User: The target is a PqqD family protein from Gemmatimonadota.

Target sequence: MLPRPSESAIFRALPEGGVLFSTTSEVYFGVNTVGARIWELLPPATRTFDELCAALVADYSDVSAEVVRGDARRFLEQLAANGLVTPPRPEDDASDATRP

Starting nanobody, numbered sequentially along the chain: QVQLVESGGGLVQAGGSLRLSCAASGNLSNIKSVGWYRQTPGSQRELVATIGARNGVLAGNTNYVDSVKGRFTISGDNAKNTVYLQMSSLKPEDTAVYYCNLVKELPPLMQWASYWGQGTQVTVSS

In silico complex, binder last:
């Protein structure tokens, strides 16, 4: 499952890509057009990493699928490390179930 | 993540000198530039000085706002991950909170990130 955009992340589209802002860390991030496209494709637009990568390969036919997957994985890791996305929440449901 | 901690501010008489430090920690790969900004109450932050990185070393071009040229010097100590602002011939109009800003260039999709410290107060008395 793909991570979801964080409630604390604000995205603004620009002609050359976009800007992300973390309201919790107060850090600004610039992304290029591919990065902006990945952000738009995060859930609910796609559900899985393979679906995300398939959409990117279709959009960028002159780039190998291997490069697309590598770049997308690195970008998602950077988004997570900077608090811009949240992971899927199966453990949250399990934790709530064990509380009175 | 990157954390910036400014220090070295304080009260100084006009004509005096101060050295501000900005210690950076966390993931410091791919730094593009570090700079000093200052802000007085009711005003926007204004650029004071920047130093650029070349091949990951803070030894690139420096740039200064006109009002501090010849009086302030920005420099880096890459071994300590610290940027300095040496301020000389201080004037009352240099009174402000001074902030450190660090900009990273990231891998091709996330092109840059911009980080700020909490600031250090400089007060220049007449």
């Amino acid at each position: 499952m793909l991570p979801r955009p964080s409630e604390s992340a604000i995205f603004r589209a620009l002609p050359e890509g976009g800007v992300l802002f973390s309201t919790t860390s107060e850090v600004y991030f610039g992304v290029n057009t591919v990065g902006a496209r990945i952000w738009e494709l995060l859930p609910p637009a796609t559900r899985t990493f393979d679906e995300l990568c398939a959409a990117l390969v279709a959009d960028y036919s002159d780039v190998s699928a291997e490069v697309v997957r590598g770049d997308a994985r690195r970008f998602l890791e950077q988004l997570a490390a900077n608090g811009l996305v949240t992971p899927p929440r199966p453990e949250d449901d399990a934790s709530d179930a064990t509380r009175p | 993540q990157v954390q910036l901690v400014e220090s070295g501010g304080g009260l100084v008489q006009a004509g005096g000198s101060l050295r501000l430090s900005c210690a950076a920690s966390g993931n410091l790969s791919n730094i593009k530039s570090v700079g000093w900004y200052r802000q007085t109450p009711g005003s926007q932050r204004e650029l004071v000085a920047t130093i650029g990185a070349r091949n990951g070393v803070l030894a690139g071009n420096t740039n200064y706002v006109d009002s501090v040229k010849g009086r302030f010097t920005i420099s880096g100590d890459n071994a300590k991950n610290t940027v300095y602002l040496q301020m000389s011939s201080l004037k009352p109009e240099d009174t402000a909170v001074y902030y450190c800003n660090l900009v990273k260039e990231l891998p091709p999709l996330m092109q840059w990130a911009s980080y700020w410290g909490q600031g250090t107060q400089v007060t220049v008395s007449s």

Every structure and outcome here reflects a computed view of the interface, not a lab measurement.

In the binder's CDR3 loop, M110 rests against target F29, V31, F75, Q78 and L79, while Q111 touches target N32 and shares a backbone hydrogen bond with G30. With M110F and Q111H, is predicted binding tightened or loosened?

Advisor: Loosened, by the look of the prediction. No reliable bound structure emerges. A rigid phenyl ring may fit poorly where flexible methionine lies between the target's strand and helix, but either edit could be responsible.

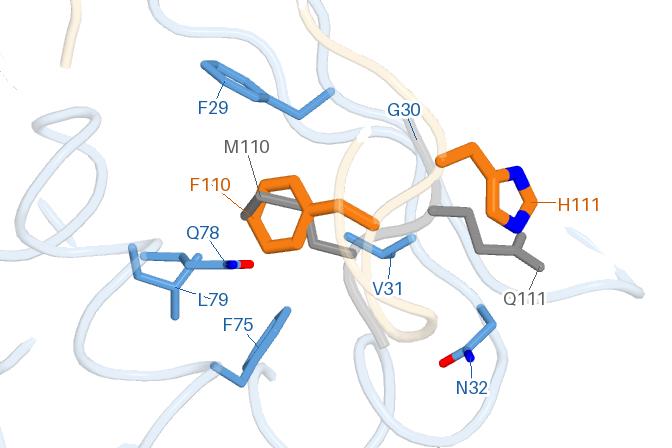
M110F and Q111H near target F29, G30, N32 and F75, with old side chains gray, new ones orange and target residues blue. Dashes in these pictures mark polar contacts in a single prediction; the text counts only contacts that most of the models share.

User: Binder S114 makes a backbone hydrogen bond with target Y28. Is the S114T mutant an improvement over the current lead?

Advisor: No, it's a predicted step backward, and its placement is uncertain. Threonine branches right beside the backbone, which might crowd this pairing.

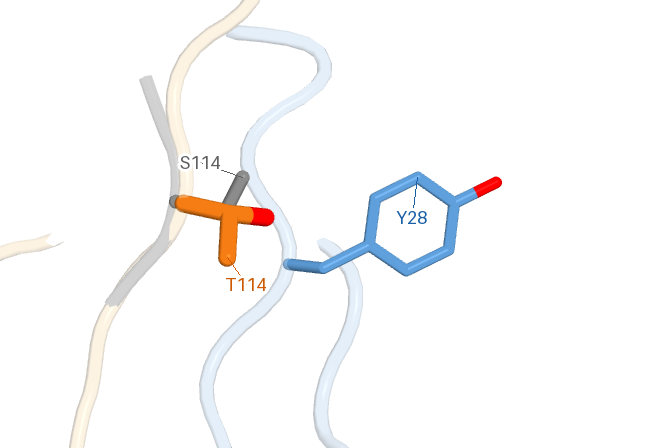
S114T beside target Y28.

User: Binder P108 grazes target N32. Binder L109 bonds to the N32 backbone and nestles against V34, D71 and F75 on the target's helices. If we introduce P108V and L109T, should we expect improvement?

Advisor: No, expect a decline. The new contacts are unresolved. Losing proline may loosen the loop, and small, polar threonine may cover V34 and F75 poorly, but the effects can't be separated.

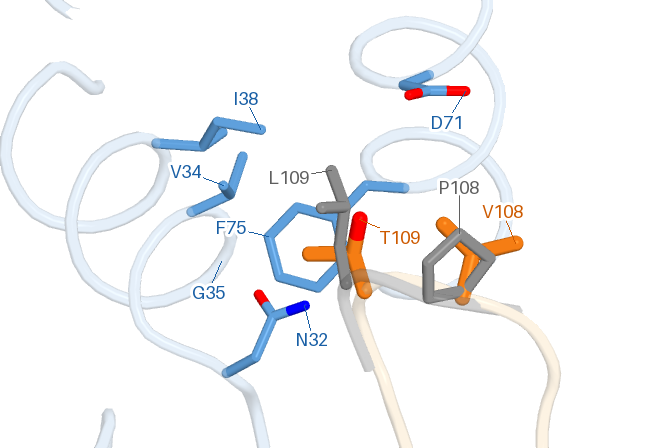
P108V and L109T near target N32, V34, D71 and F75.

User: Back at the binder's backbone link to target Y28, rate S114W as positive, negative or null for affinity.

Advisor: Negative, most likely, according to the prediction. There is no dependable structure to inspect, though the broad indole ring may be hard to accommodate beside Y28.

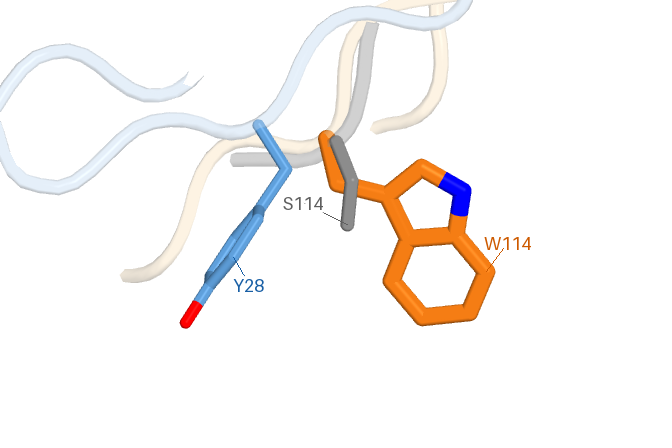
S114W beside target Y28.

User: Binder W112 lies across target V19, Y28, F29 and G30, and bonds to the G30 backbone. Is W112F predicted to improve on the current lead?

Advisor: No, a step backward, with no clear docking position. Phenylalanine is still aromatic, but probably covers less of these strands.

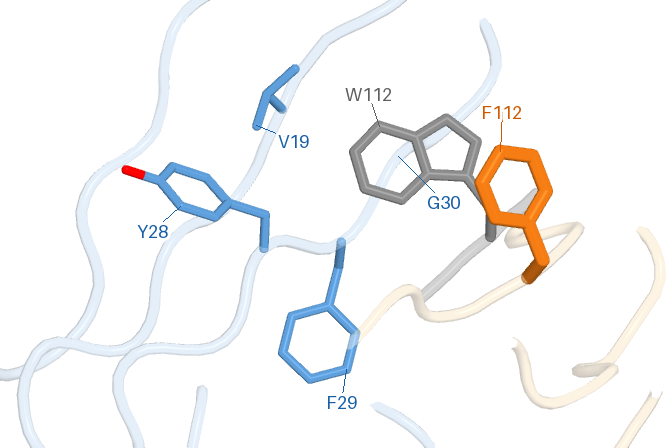
W112F near target V19, Y28, F29 and G30.

User: With S114Y, replacing the binder serine paired with target Y28, is binding tightened or loosened?

Advisor: Loosened, as modelled, and the contacts are uncertain. Together with S114W, this suggests that bulky, rigid rings suit the position poorly.

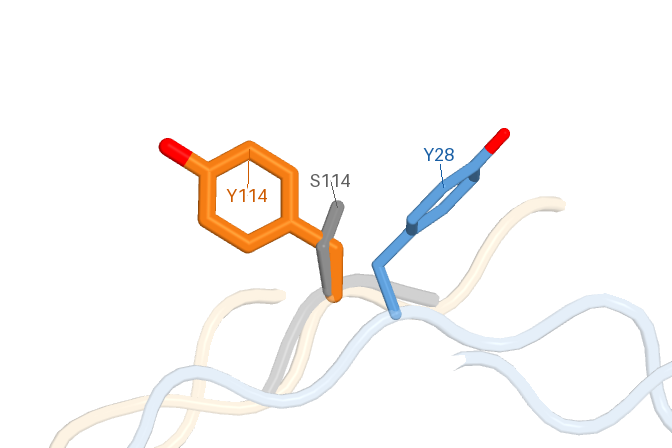
S114Y beside target Y28.

User: Binder P107 only brushes target R74 and Q78, while L109 sits against target V34, D71 and F75. Is the mutant with P107M and L109F an improvement?

Advisor: No, it's a predicted setback, without a trustworthy bound arrangement. Phenylalanine might be too wide for leucine's site, but P107M could also contribute.

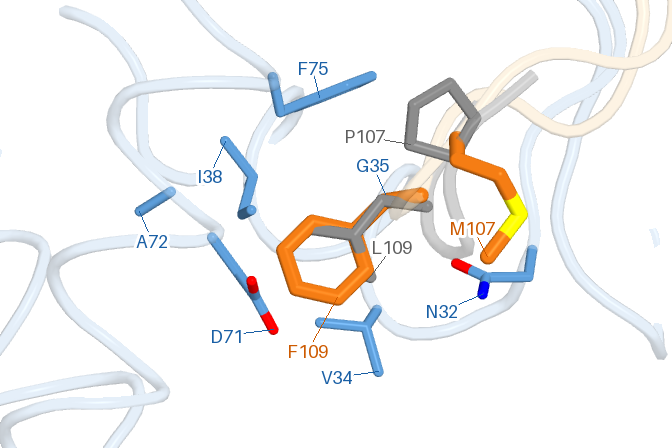
P107M and L109F with target V34, I38, D71 and F75.

User: If we introduce W112L, replacing the binder ring that spans target V19 and Y28 through G30, should we expect improvement?

Advisor: No, expect a decline. The binder can't be placed with confidence. Two smaller hydrophobic replacements now fall short, suggesting that tryptophan's broad, flat face matters.

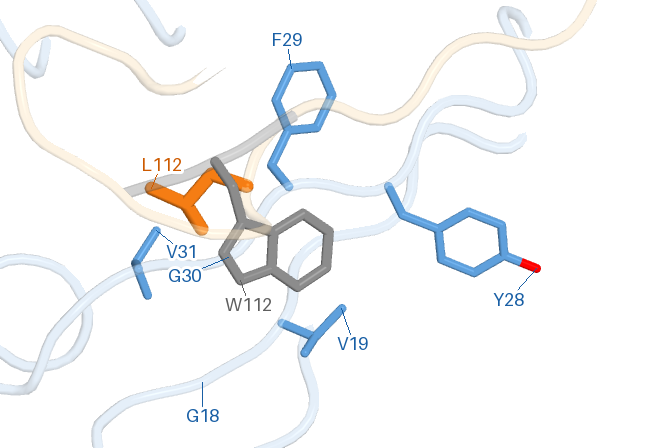
W112L laid onto the earlier design's pose, near target V19, Y28, F29 and G30.

User: Binder S114 holds target Y28 only through the backbone. Rate S114L as positive, negative or null for predicted affinity.

Advisor: Positive, most likely, and this mutant becomes the current lead. L114 keeps the hydrogen bond and also leans against Y28. Leucine branches farther from the backbone than threonine and has no rigid ring, which may let it add hydrophobic contact without crowding.

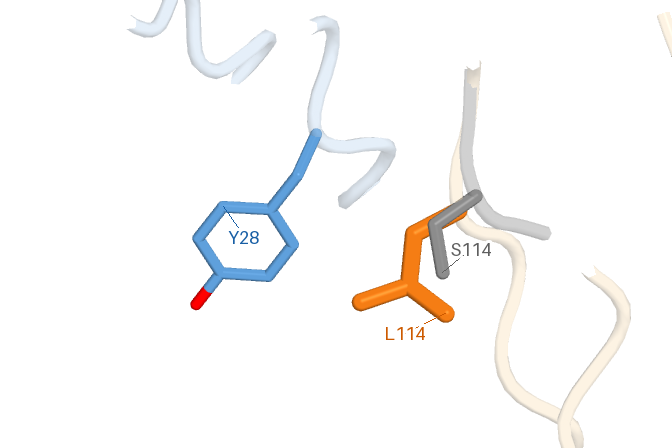
S114L beside target Y28.

User: Binder L114 now touches target Y28, and L109 contacts target N32, V34, D71 and F75. Are L109I and L114M together predicted to improve on the current lead?

Advisor: Yes, an improvement, and both carry forward. I109 keeps the same partners, while M114 retains the backbone bond but loses the packing against Y28. These contacts don't explain the gain. Isoleucine may fit the helices better, but neither edit can be credited alone.

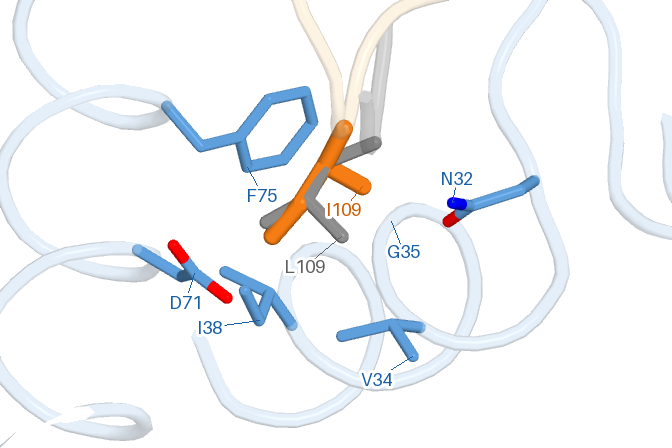
L109I near target N32, V34, D71 and F75.

User: Binder G52, in CDR2, has no consistent target contact. Binder Q111 pairs with the target's G30 backbone and touches N32. With G52A and Q111G, is binding tightened or loosened?

Advisor: Greatly loosened, by the look of the prediction, which settles on no reliable complex. Glycine removes the side chain beside N32 and may make the paired stretch too flexible. G52A could also disturb the nanobody's own fold.

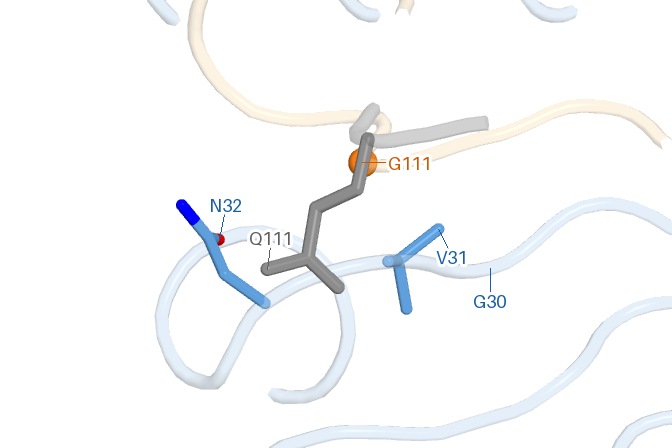
Q111G near target G30, V31 and N32.

User: Binder Q111 and W112 both bond to the target's G30 backbone, with W112 also covering V19, Y28 and F29. Is Q111H with W112Q an improvement over the current lead?

Advisor: No, it's a large predicted step backward, and the interface is unresolved. Polar glutamine probably replaces tryptophan's hydrophobic surface poorly. Q111H appears in two losing pairs, but its own effect is unknown.

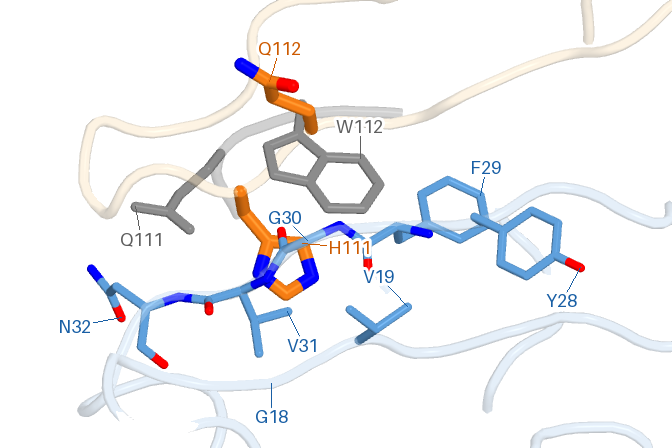
Q111H and W112Q laid onto the earlier design's pose, near target V19, Y28, G30 and N32.

User: In the current lead, binder P107 just skims target Q78. If we introduce P107T, should we expect the binder to improve?

Advisor: Yes, a large improvement is expected, and P107T joins the current lead. T107 hydrogen-bonds to Q78 and packs against it. Threonine offers polar groups that proline lacks, so the gain plausibly comes from engaging this glutamine on the target's helix. A freer backbone may also help.

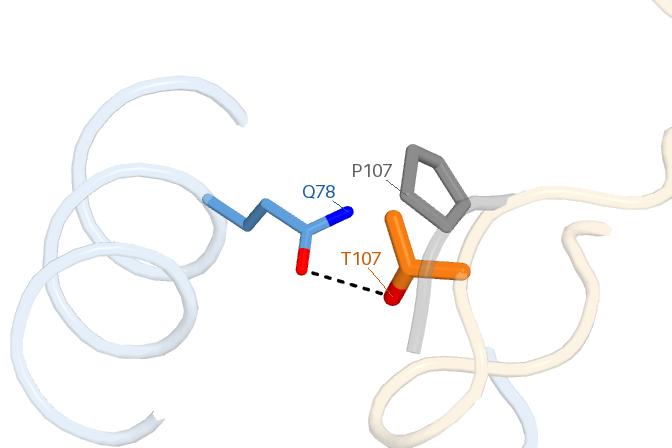
P107T beside target Q78.

User: Binder I109 contacts target N32, V34, D71 and F75, and M110 meets target F29, F75, Q78 and L79. Rate I109R with M110H as positive, negative or null for affinity.

Advisor: Strongly negative in the prediction, with no credible docking. Arginine could in principle pair with D71, but placing two polar side chains against a largely hydrophobic surface probably costs more. Their shares of the loss are unclear.

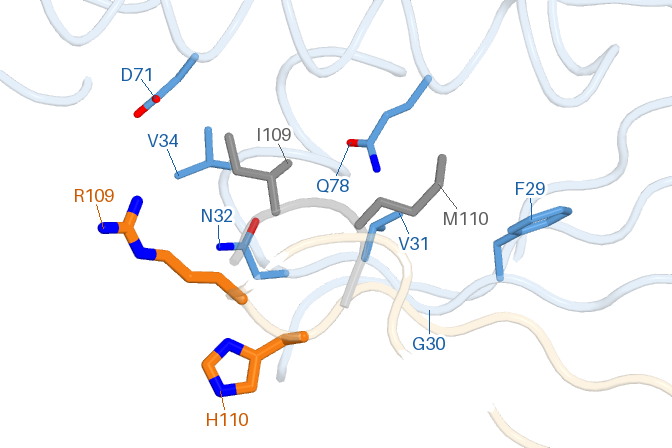
I109R and M110H laid onto the earlier design's pose, near target F29, V34, D71 and Q78.

User: Binder I109 bonds to the target's N32 backbone and tucks against V34, D71 and F75. Is I109Y predicted to improve on the current lead?

Advisor: No, a large step backward. Y109 keeps those contacts and reaches target I38 and A72 too, though it no longer packs against N32. The contacts alone don't explain the drop. The ring may strain a confined site or bury its hydroxyl without a partner.

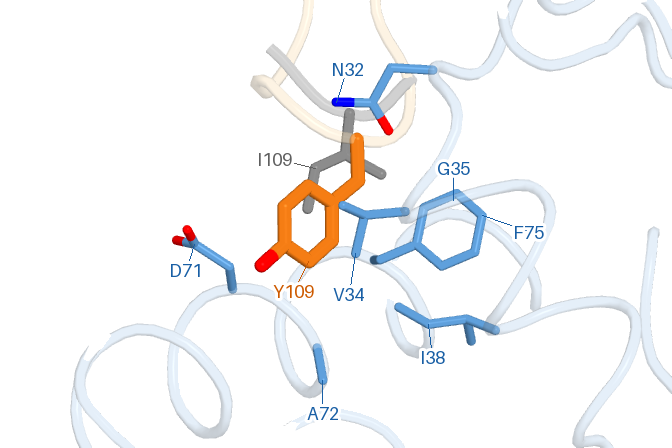
I109Y near target V34, I38, D71, A72 and F75.

User: With I109A, shortening the binder side chain that meets target N32, V34, D71 and F75, is binding tightened or loosened?

Advisor: Much loosened, as modelled. A109 keeps the backbone bond to N32, but its packing shrinks to F75 alone. Alanine likely leaves the site underfilled.

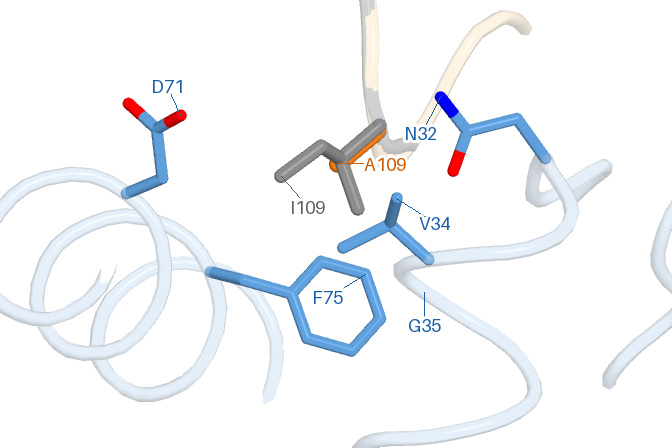
I109A near target N32, V34, D71 and F75.

User: Which design comes out best, and what does this target want from a binder?

Advisor: The best carries P107T, L109I and S114M. It is predicted to bind far better than the start, with a confidently modelled interface.

Its sequence: QVQLVESGGGLVQAGGSLRLSCAASGNLSNIKSVGWYRQTPGSQRELVATIGARNGVLAGNTNYVDSVKGRFTISGDNAKNTVYLQMSSLKPEDTAVYYCNLVKELTPIMQWAMYWGQGTQVTVSS

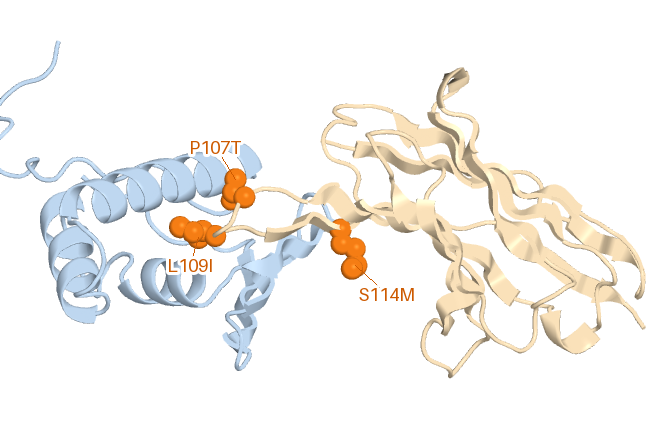
The whole final complex, with the target pale blue, the binder pale orange and side chains that differ from the start as orange spheres.

The predictions favor a CDR3 that runs along the target's strand, with backbone bonds from binder 109 to target N32, from 111 and 112 to G30, and from 114 to Y28.

Against the target's helices, they favor a medium aliphatic side chain at binder 109, isoleucine in the best design, and threonine at 107 to hydrogen-bond with target Q78. Over the strands, they favor tryptophan at binder 112 and a flexible, nonaromatic hydrophobe such as leucine or methionine at 114.

Binder P108, M110 and Q111 seem worth keeping, though they change only in paired edits. Binder A113, Y115 and framework W116 complete the modelled interface against target F29, V27 and Y28 respectively, with alternatives untested.

The predictions disfavor alanine or tyrosine at 109, smaller side chains at 112, threonine or large rings at 114, and probably polar replacements at 109 and 110. Fit appears to matter more than how many target residues a side chain reaches.